# Fitting a nanobody to a helix and a strand edge

A greasy helix beside an exposed strand poses two chemical problems: a binder must cover nonpolar side chains while satisfying backbone hydrogen bonds. This site, on a response regulatory domain-containing protein from Myxococcaceae, presented both, with charged residues around its rim.

Target sequence: MASKNFLSSLVGRQPRAFGQPHRSHPAGAKTMLTFLFVDEDPRSLAALRRLVRDLPGGKRFARCVEEALALVKEEAPSVVVTGDLLPDGDGLGLLEQVRASHPRTACALHAVMPPLARDITWMDRAAPPSEVHALLRMLGIGAASMGSPR

Starting nanobody: DVQLVESGGGLVQPGGSLRLSCAASGFTSSLKLMGWFRQAPGKEREFIGAILVKGGMTYYAVSEKGRFTISRDNSKNTLYLQMNSLRPEDTAVYYCAAAQGMSVFFMREEGYDYWGQGTLVTVSS

Here is the predicted structure of the unmutated complex.
Amino acid sequence: MASKNFLSSLVGRQPRAFGQPHRSHPAGAKTMLTFLFVDEDPRSLAALRRLVRDLPGGKRFARCVEEALALVKEEAPSVVVTGDLLPDGDGLGLLEQVRASHPRTACALHAVMPPLARDITWMDRAAPPSEVHALLRMLGIGAASMGSPR
Amino acid sequence: DVQLVESGGGLVQPGGSLRLSCAASGFTSSLKLMGWFRQAPGKEREFIGAILVKGGMTYYAVSEKGRFTISRDNSKNTLYLQMNSLRPEDTAVYYCAAAQGMSVFFMREEGYDYWGQGTLVTVSS
């Protein structure tokens, strides 16, 4: 389904802390921040859904690699966050595929232990909500800025 | 492998402005994140804000209330902190920090791999 929350005008929803110059808004542009969260455990997804409820942007959820890749193909998200173990593969494998096909998408691993590869962002499962929100805002806005030719 | 050197600290009157610089050298192509911290006498080191090296997105601690601006000059590998409307409580040693990776710890010391030696800012009449 195509309906999304918000177009590329991020200034009104960003904290004062973002120092980006104000961007002009092209007529008819259909850009929005979207997040894809992937976790095999429905209780973990429910907790994560609650955790990110107040985060601006569209949120989509998947429980496995196949489901996540289908959502990415339908509409590339700004950020993908995945658990490390999924029923049909691992989260790092999923992120490798997403980065190869969608290099502008920001990727993070939601795990107890940090990834060995330093170029993979780590979202510690134990992190408090304020730190998760700060990370996700920084990743989402950063990805939108890199992908904006305007 | 990465060295950070802060400069620009000094004595400034309340209400004044100051710009700090942090020159990065060494394996700077590996850096993903840079930030500013400060430590007032008798207090813990406090996060001020950070910038993503790629794309230039910034994030500030809520307590700064828009008085501080972080920017970076890619061509010089230099990070800046512009401080306006300075108050005596801004008196602190200011530190530049950098990291090869990004995590939820980007607002904490643990999120950074490299640190400068600090530059003292004194706000006093």

Numbering runs sequentially along each chain and follows no antibody scheme. All structures and binding effects were computed rather than measured, and may be mistaken.

In the starting model, Met102 and Val104 of the binder's CDR3 loop formed backbone hydrogen bonds with target strand residue Trp122. Binder Phe106, Met107 and the CDR2 loop covered the target helix around Ala134 and Met138.

## Leu33Tyr

Leu33Tyr in the binder was predicted to produce much looser binding than the start. The CDR1 leucine had only grazed target Met138, yet the mutant could not be placed reliably. That slight contact does not explain the loss.

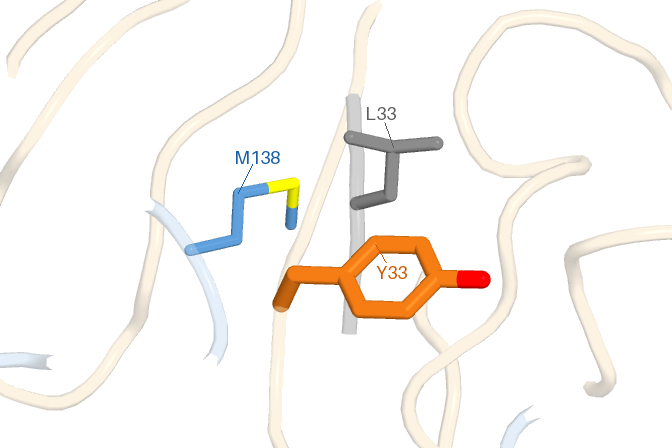
Leu33Tyr is shown with the old side chain gray, the new one orange and target Met138 blue. Dashes in these pictures mark polar contacts in a single prediction; the text follows the consensus of the predictions, so the two can differ.

## Ser103Ile

There was reason to expect that Ser103Ile made binding much weaker. Serine had rested against target Trp122, and isoleucine left no dependable binding geometry, perhaps because a branched side chain crowded the strand pairing.

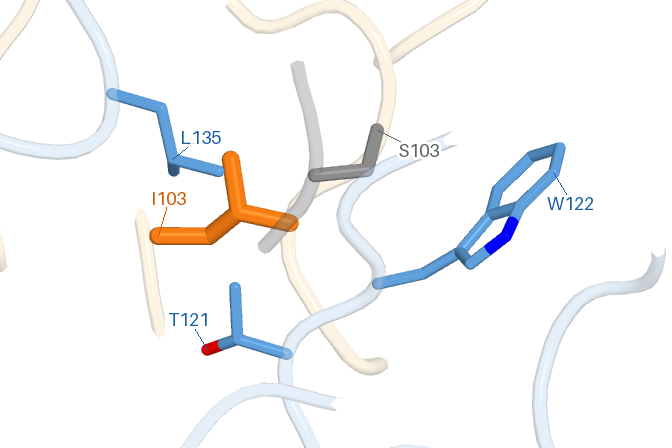
Ser103Ile is overlaid beside target Thr121, Trp122 and Leu135.

## Gln100Arg and Gly101Leu

Gln100Arg and Gly101Leu were evaluated together, and this binder was predicted to bind far more strongly than the start. Both original residues had brushed target Arg118, as the new arginine still did. Leucine settled against target Trp122, while binder Asp113 lost its salt bridge to target Arg118. Added nonpolar burial may have helped, although neither substitution was tested alone. Both were carried forward.

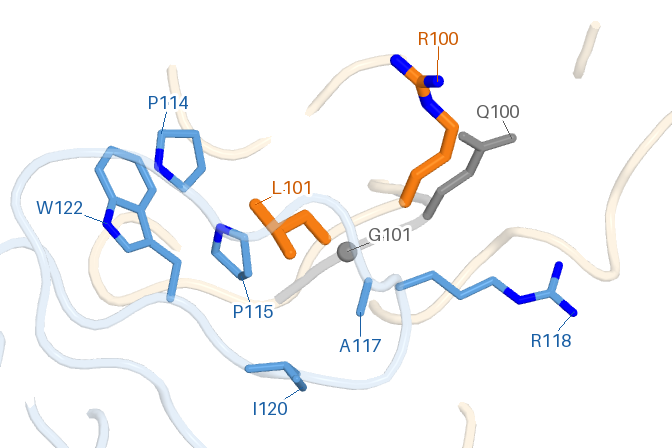
Gln100Arg and Gly101Leu appear with target Pro115, Arg118 and Trp122.

## Phe105His

Introduced into the binder, Phe105His improved the predicted affinity and was retained. Both rings lay against target Trp122 and Asp124, but histidine added a hydrogen bond to the aspartate. A polar ring plausibly suited this acidic neighbor, even though binder Leu101 eased away from target Trp122.

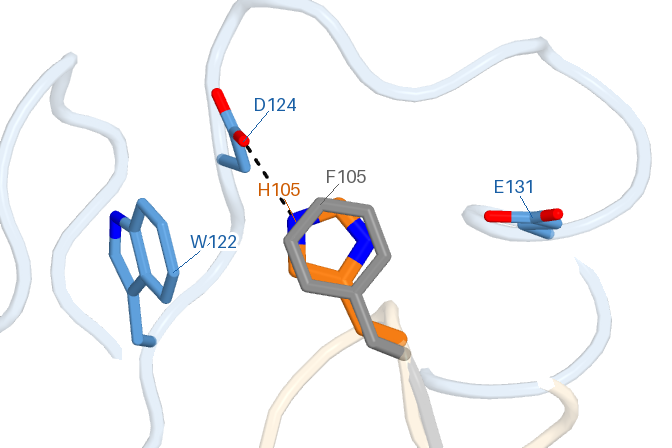
Phe105His appears with target Trp122, Asp124 and Glu131.

## Met107Phe

Met107Phe was predicted to strongly disfavor complex formation. Methionine had touched target Glu131 and Ala134, whereas phenylalanine kept only Glu131. The binder shifted, and its Lys32 left target Arg118. A rigid ring may have followed the helix less well than a flexible chain.

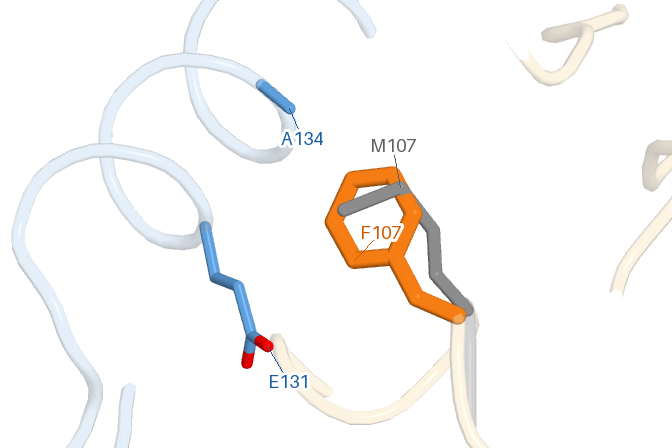
Met107Phe is overlaid beside target Glu131 and Ala134.

## Met57Ile and Val104Met

Met57Ile with Val104Met produced much looser predicted binding than the best design so far. Binder Met57 had covered target Met138, Ile141 and Gly142, while Val104 had nestled between strand and helix, among target residues including Met123, Val132 and Leu135. No reliable complex emerged, possibly because methionine overfilled the valine's niche.

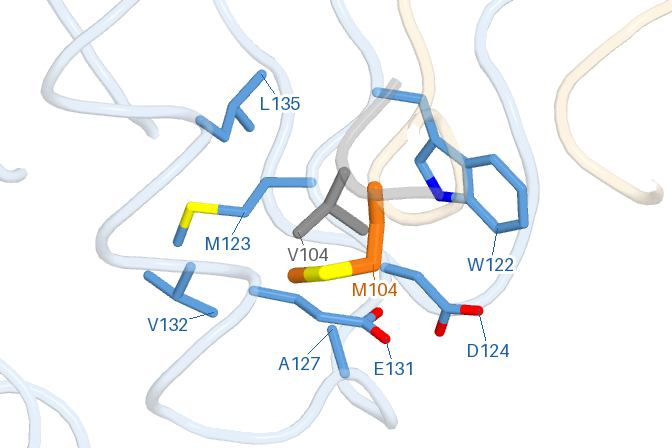
Val104Met is overlaid among target Trp122, Met123, Val132 and Leu135.

## Met57Thr, Leu101Arg and Val104Asn

Met57Thr, Leu101Arg and Val104Asn were expected to make binding much weaker. In the displaced binder, threonine and arginine found no lasting partners, and asparagine lost the valine's niche and backbone bond to target Trp122. These polar replacements probably suited the nonpolar surfaces poorly.

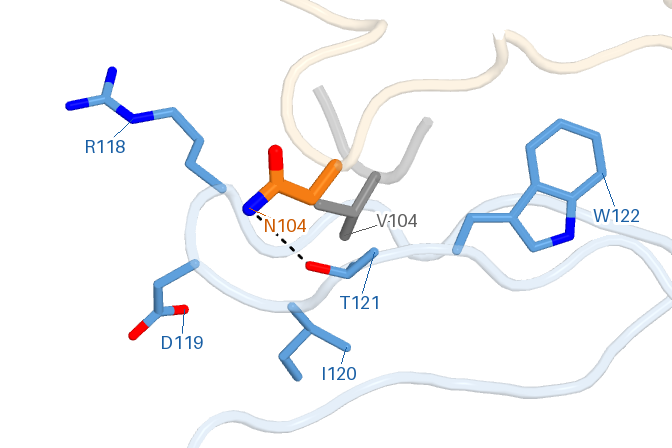
Val104Asn is overlaid near target Arg118, Thr121 and Trp122.

## Tyr59Trp, Ser103Asp and Met107Gly

The mutant carrying Tyr59Trp, Ser103Asp and Met107Gly was predicted to bind far more weakly than the best design so far. Tyrosine had covered target Ala134 and Met138, serine had met Trp122, and methionine had spanned Glu131 and Ala134. With helix and strand contacts altered together, the lack of a credible complex had no single assignable cause.

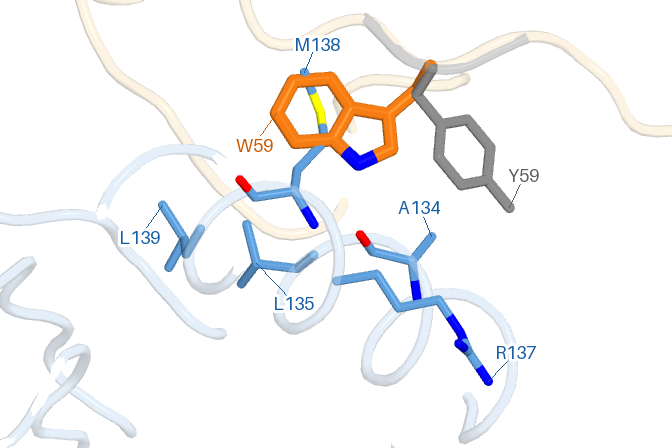
Tyr59Trp is overlaid beside target Ala134, Arg137 and Met138.

## Gly55Met, Tyr59Arg and Arg100Ala

Introduced together, Gly55Met, Tyr59Arg and Arg100Ala severely compromised the computed affinity and left the binder's placement uncertain. Glycine had only skimmed target Met146. Alanine removed a like charge near target Arg118, but replacing tyrosine with a charge over target Ala134 and Met138 may have outweighed any relief.

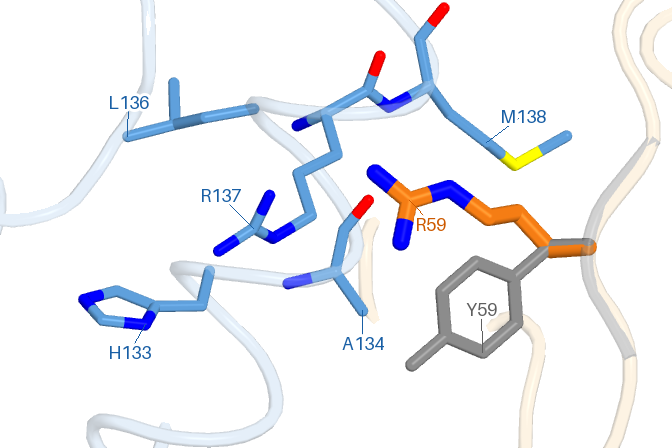
Tyr59Arg is overlaid beside target Ala134, Arg137 and Met138.

## Tyr59Phe, Phe106Asp and Met107Glu

Tyr59Phe, Phe106Asp and Met107Glu were predicted to greatly disfavor complex formation, and no trustworthy arrangement was found. Binder Phe106 had covered target Ala134, Leu135 and Met138. Burying aspartate there would probably be costly, and the new glutamate could repel target Glu131.

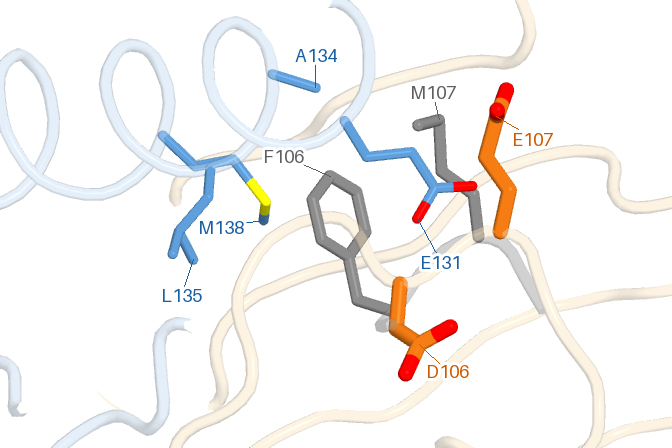
Phe106Asp and Met107Glu are overlaid beside target Glu131, Ala134, Leu135 and Met138.

## Lys54Ile, Gly55Leu and Met107Val

Lys54Ile, Gly55Leu and Met107Val produced much looser modelled binding than the best design so far. As the binder moved, isoleucine lost the lysine's contact with target Met146, although leucine reached Gly142 and Met146. Valine, like phenylalanine earlier, missed target Ala134. Binder Lys32 also lost a salt bridge to target Asp119, so several losses may have contributed.

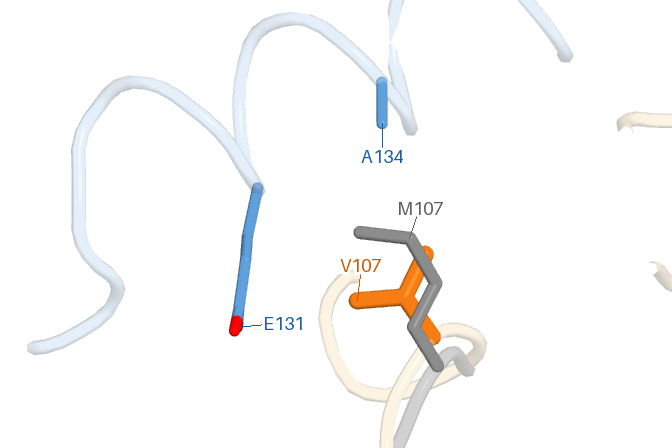
Met107Val appears with target Glu131 and Ala134.

## Gly55Asp, Met57Val and Met102Val

There was reason to expect that Gly55Asp, Met57Val and Met102Val made binding stronger, and all three were kept. The binder resettled with Asp55 against target Gly142 and Val57 against target Met138 and Ile141. Binder Val102 kept its contact with target Thr121 and backbone bond to Trp122 but gave up Leu135 and Met138. Binder Tyr59 also left Met138. Shorter side chains may have allowed better seating, but the contacts alone do not explain the gain.

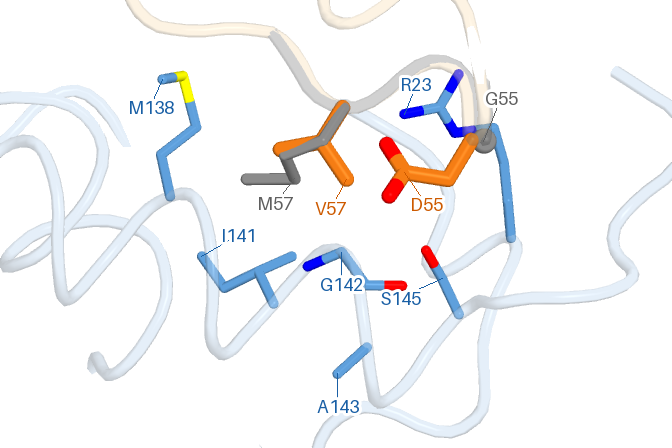
Gly55Asp and Met57Val are overlaid near target Met138, Ile141 and Gly142.

## Tyr59Lys and Phe106Thr

Tyr59Lys and Phe106Thr were evaluated together, and this binder was predicted to bind far more weakly than the best design so far. It had no well-defined placement, plausibly because it lacked the rings that together had shielded target Ala134, Leu135 and Met138.

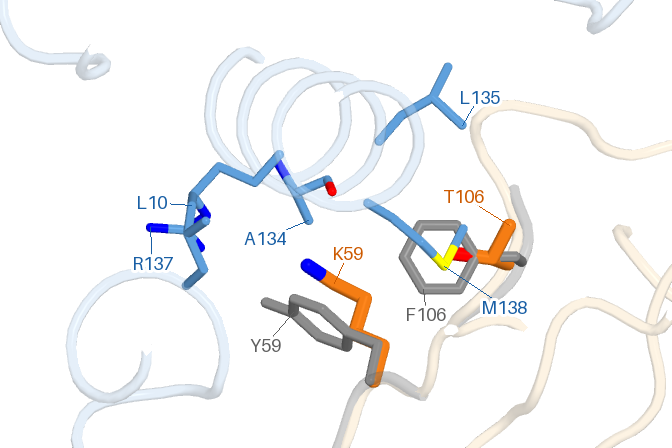
Tyr59Lys and Phe106Thr are overlaid beside target Ala134, Leu135 and Met138.

## Lys32Glu, Asp55Thr and Val104Phe

Introduced into the binder, Lys32Glu, Asp55Thr and Val104Phe sharply reduced the predicted affinity and yielded no reliable complex. Lysine had leaned on target Arg118, and aspartate on Gly142. Phenylalanine was probably too large for the valine's niche, though its effect was not isolated.

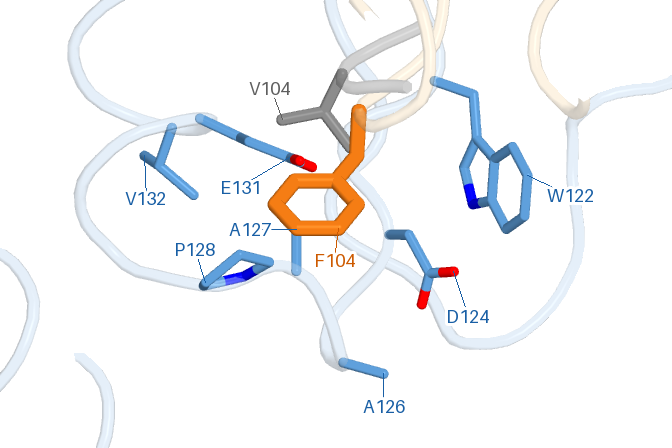
Val104Phe is overlaid among target Trp122, Ala127, Glu131 and Val132.

## Leu101Tyr and Val102Gln

Leu101Tyr and Val102Gln were expected to strongly disfavor complex formation. In a shifted complex, binder residue 101 traded target Pro115 for Arg118, which binder Lys32 released. Glutamine kept the valine's strand contacts and reached target Leu135, while binder Tyr59 regained target Met138. The added contacts may not have repaid the cost of burying an amide.

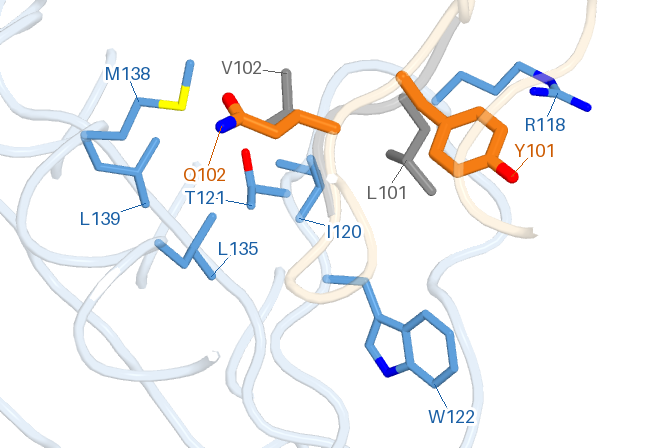
Leu101Tyr and Val102Gln appear with target Arg118, Thr121, Trp122 and Leu135.

## Asp55Leu

Asp55Leu produced much looser predicted binding than the best design so far. Aspartate had rested on target Gly142, whereas leucine found no stable partner and the binder moved. This suggested that a short polar residue suited the position better than a bulky nonpolar one.

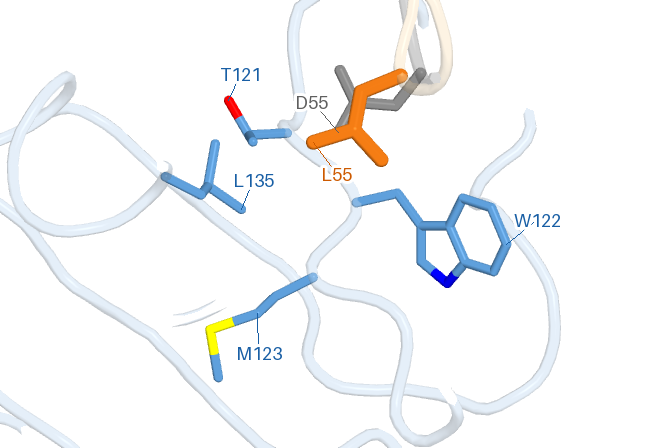
Asp55Leu is overlaid in a view containing target Thr121, Trp122, Met123 and Leu135.

## Gly56Arg

Gly56Arg was expected to make binding neither appreciably stronger nor weaker, and was not kept. Glycine had made no lasting contact. The binder shifted and the arginine lay near the like charge of target Arg150, apparently at little net cost.

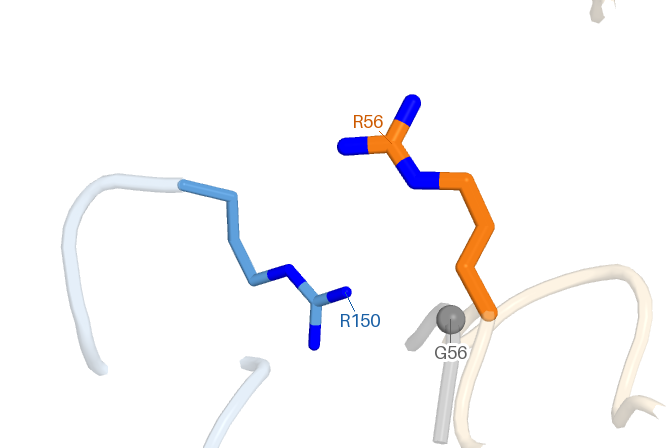
Gly56Arg appears with target Arg150.

## Leu52His, Ser103Arg and Phe106His

The mutant carrying Leu52His, Ser103Arg and Phe106His was predicted to bind far more weakly than the best design so far, and could not be positioned with confidence. Both histidines replaced nonpolar partners of target Met138, while arginine may have crowded target Trp122 where serine had fitted.

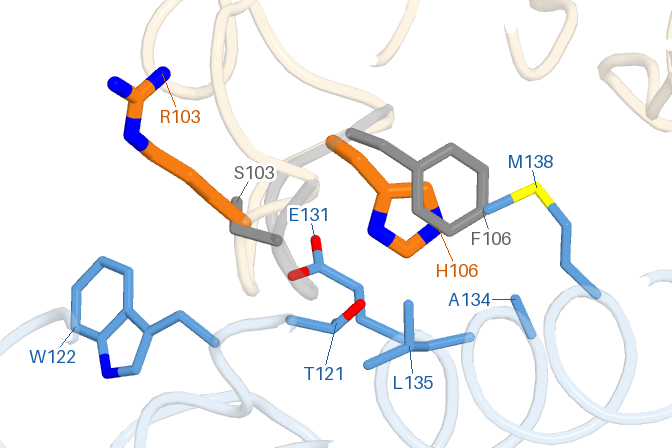
Ser103Arg and Phe106His are overlaid beside target Trp122, Leu135 and Met138.

## What the target wants from a binder

The best design overall combined Gly55Asp, Met57Val, Gln100Arg, Gly101Leu, Met102Val and Phe105His. Its interface was confidently modelled, and its predicted binding was far stronger than that of the start.

Final sequence: DVQLVESGGGLVQPGGSLRLSCAASGFTSSLKLMGWFRQAPGKEREFIGAILVKDGVTYYAVSEKGRFTISRDNSKNTLYLQMNSLRPEDTAVYYCAAARLVSVHFMREEGYDYWGQGTLVTVSS

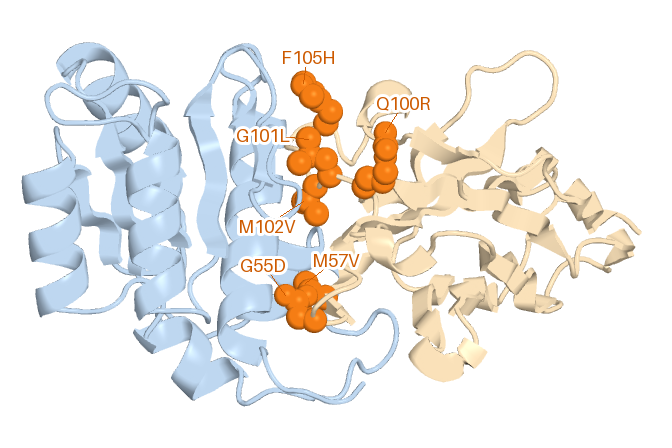
The final complex shows the target in pale blue and the binder in pale orange, with substituted side chains as orange spheres.

Along the strand, the predictions favored compact valines at binder positions 102 and 104, with their backbones bonded to target Trp122. They also favored a small serine at binder position 103, leucine at 101, and a histidine at 105 able to hydrogen bond with target Asp124.

Over the helix, they favored nonpolar cover from binder Leu52, Val57, Tyr59, Phe106 and a flexible Met107, bordered by Asp55 and by Arg108, which formed a salt bridge with target Glu131.

They disfavored tyrosine at binder position 33, leucine at 55, added bulk at 103 or 104, and polar replacements for the residues covering the helix. Many of these preferences came from combined substitutions and are less certain than those tested singly.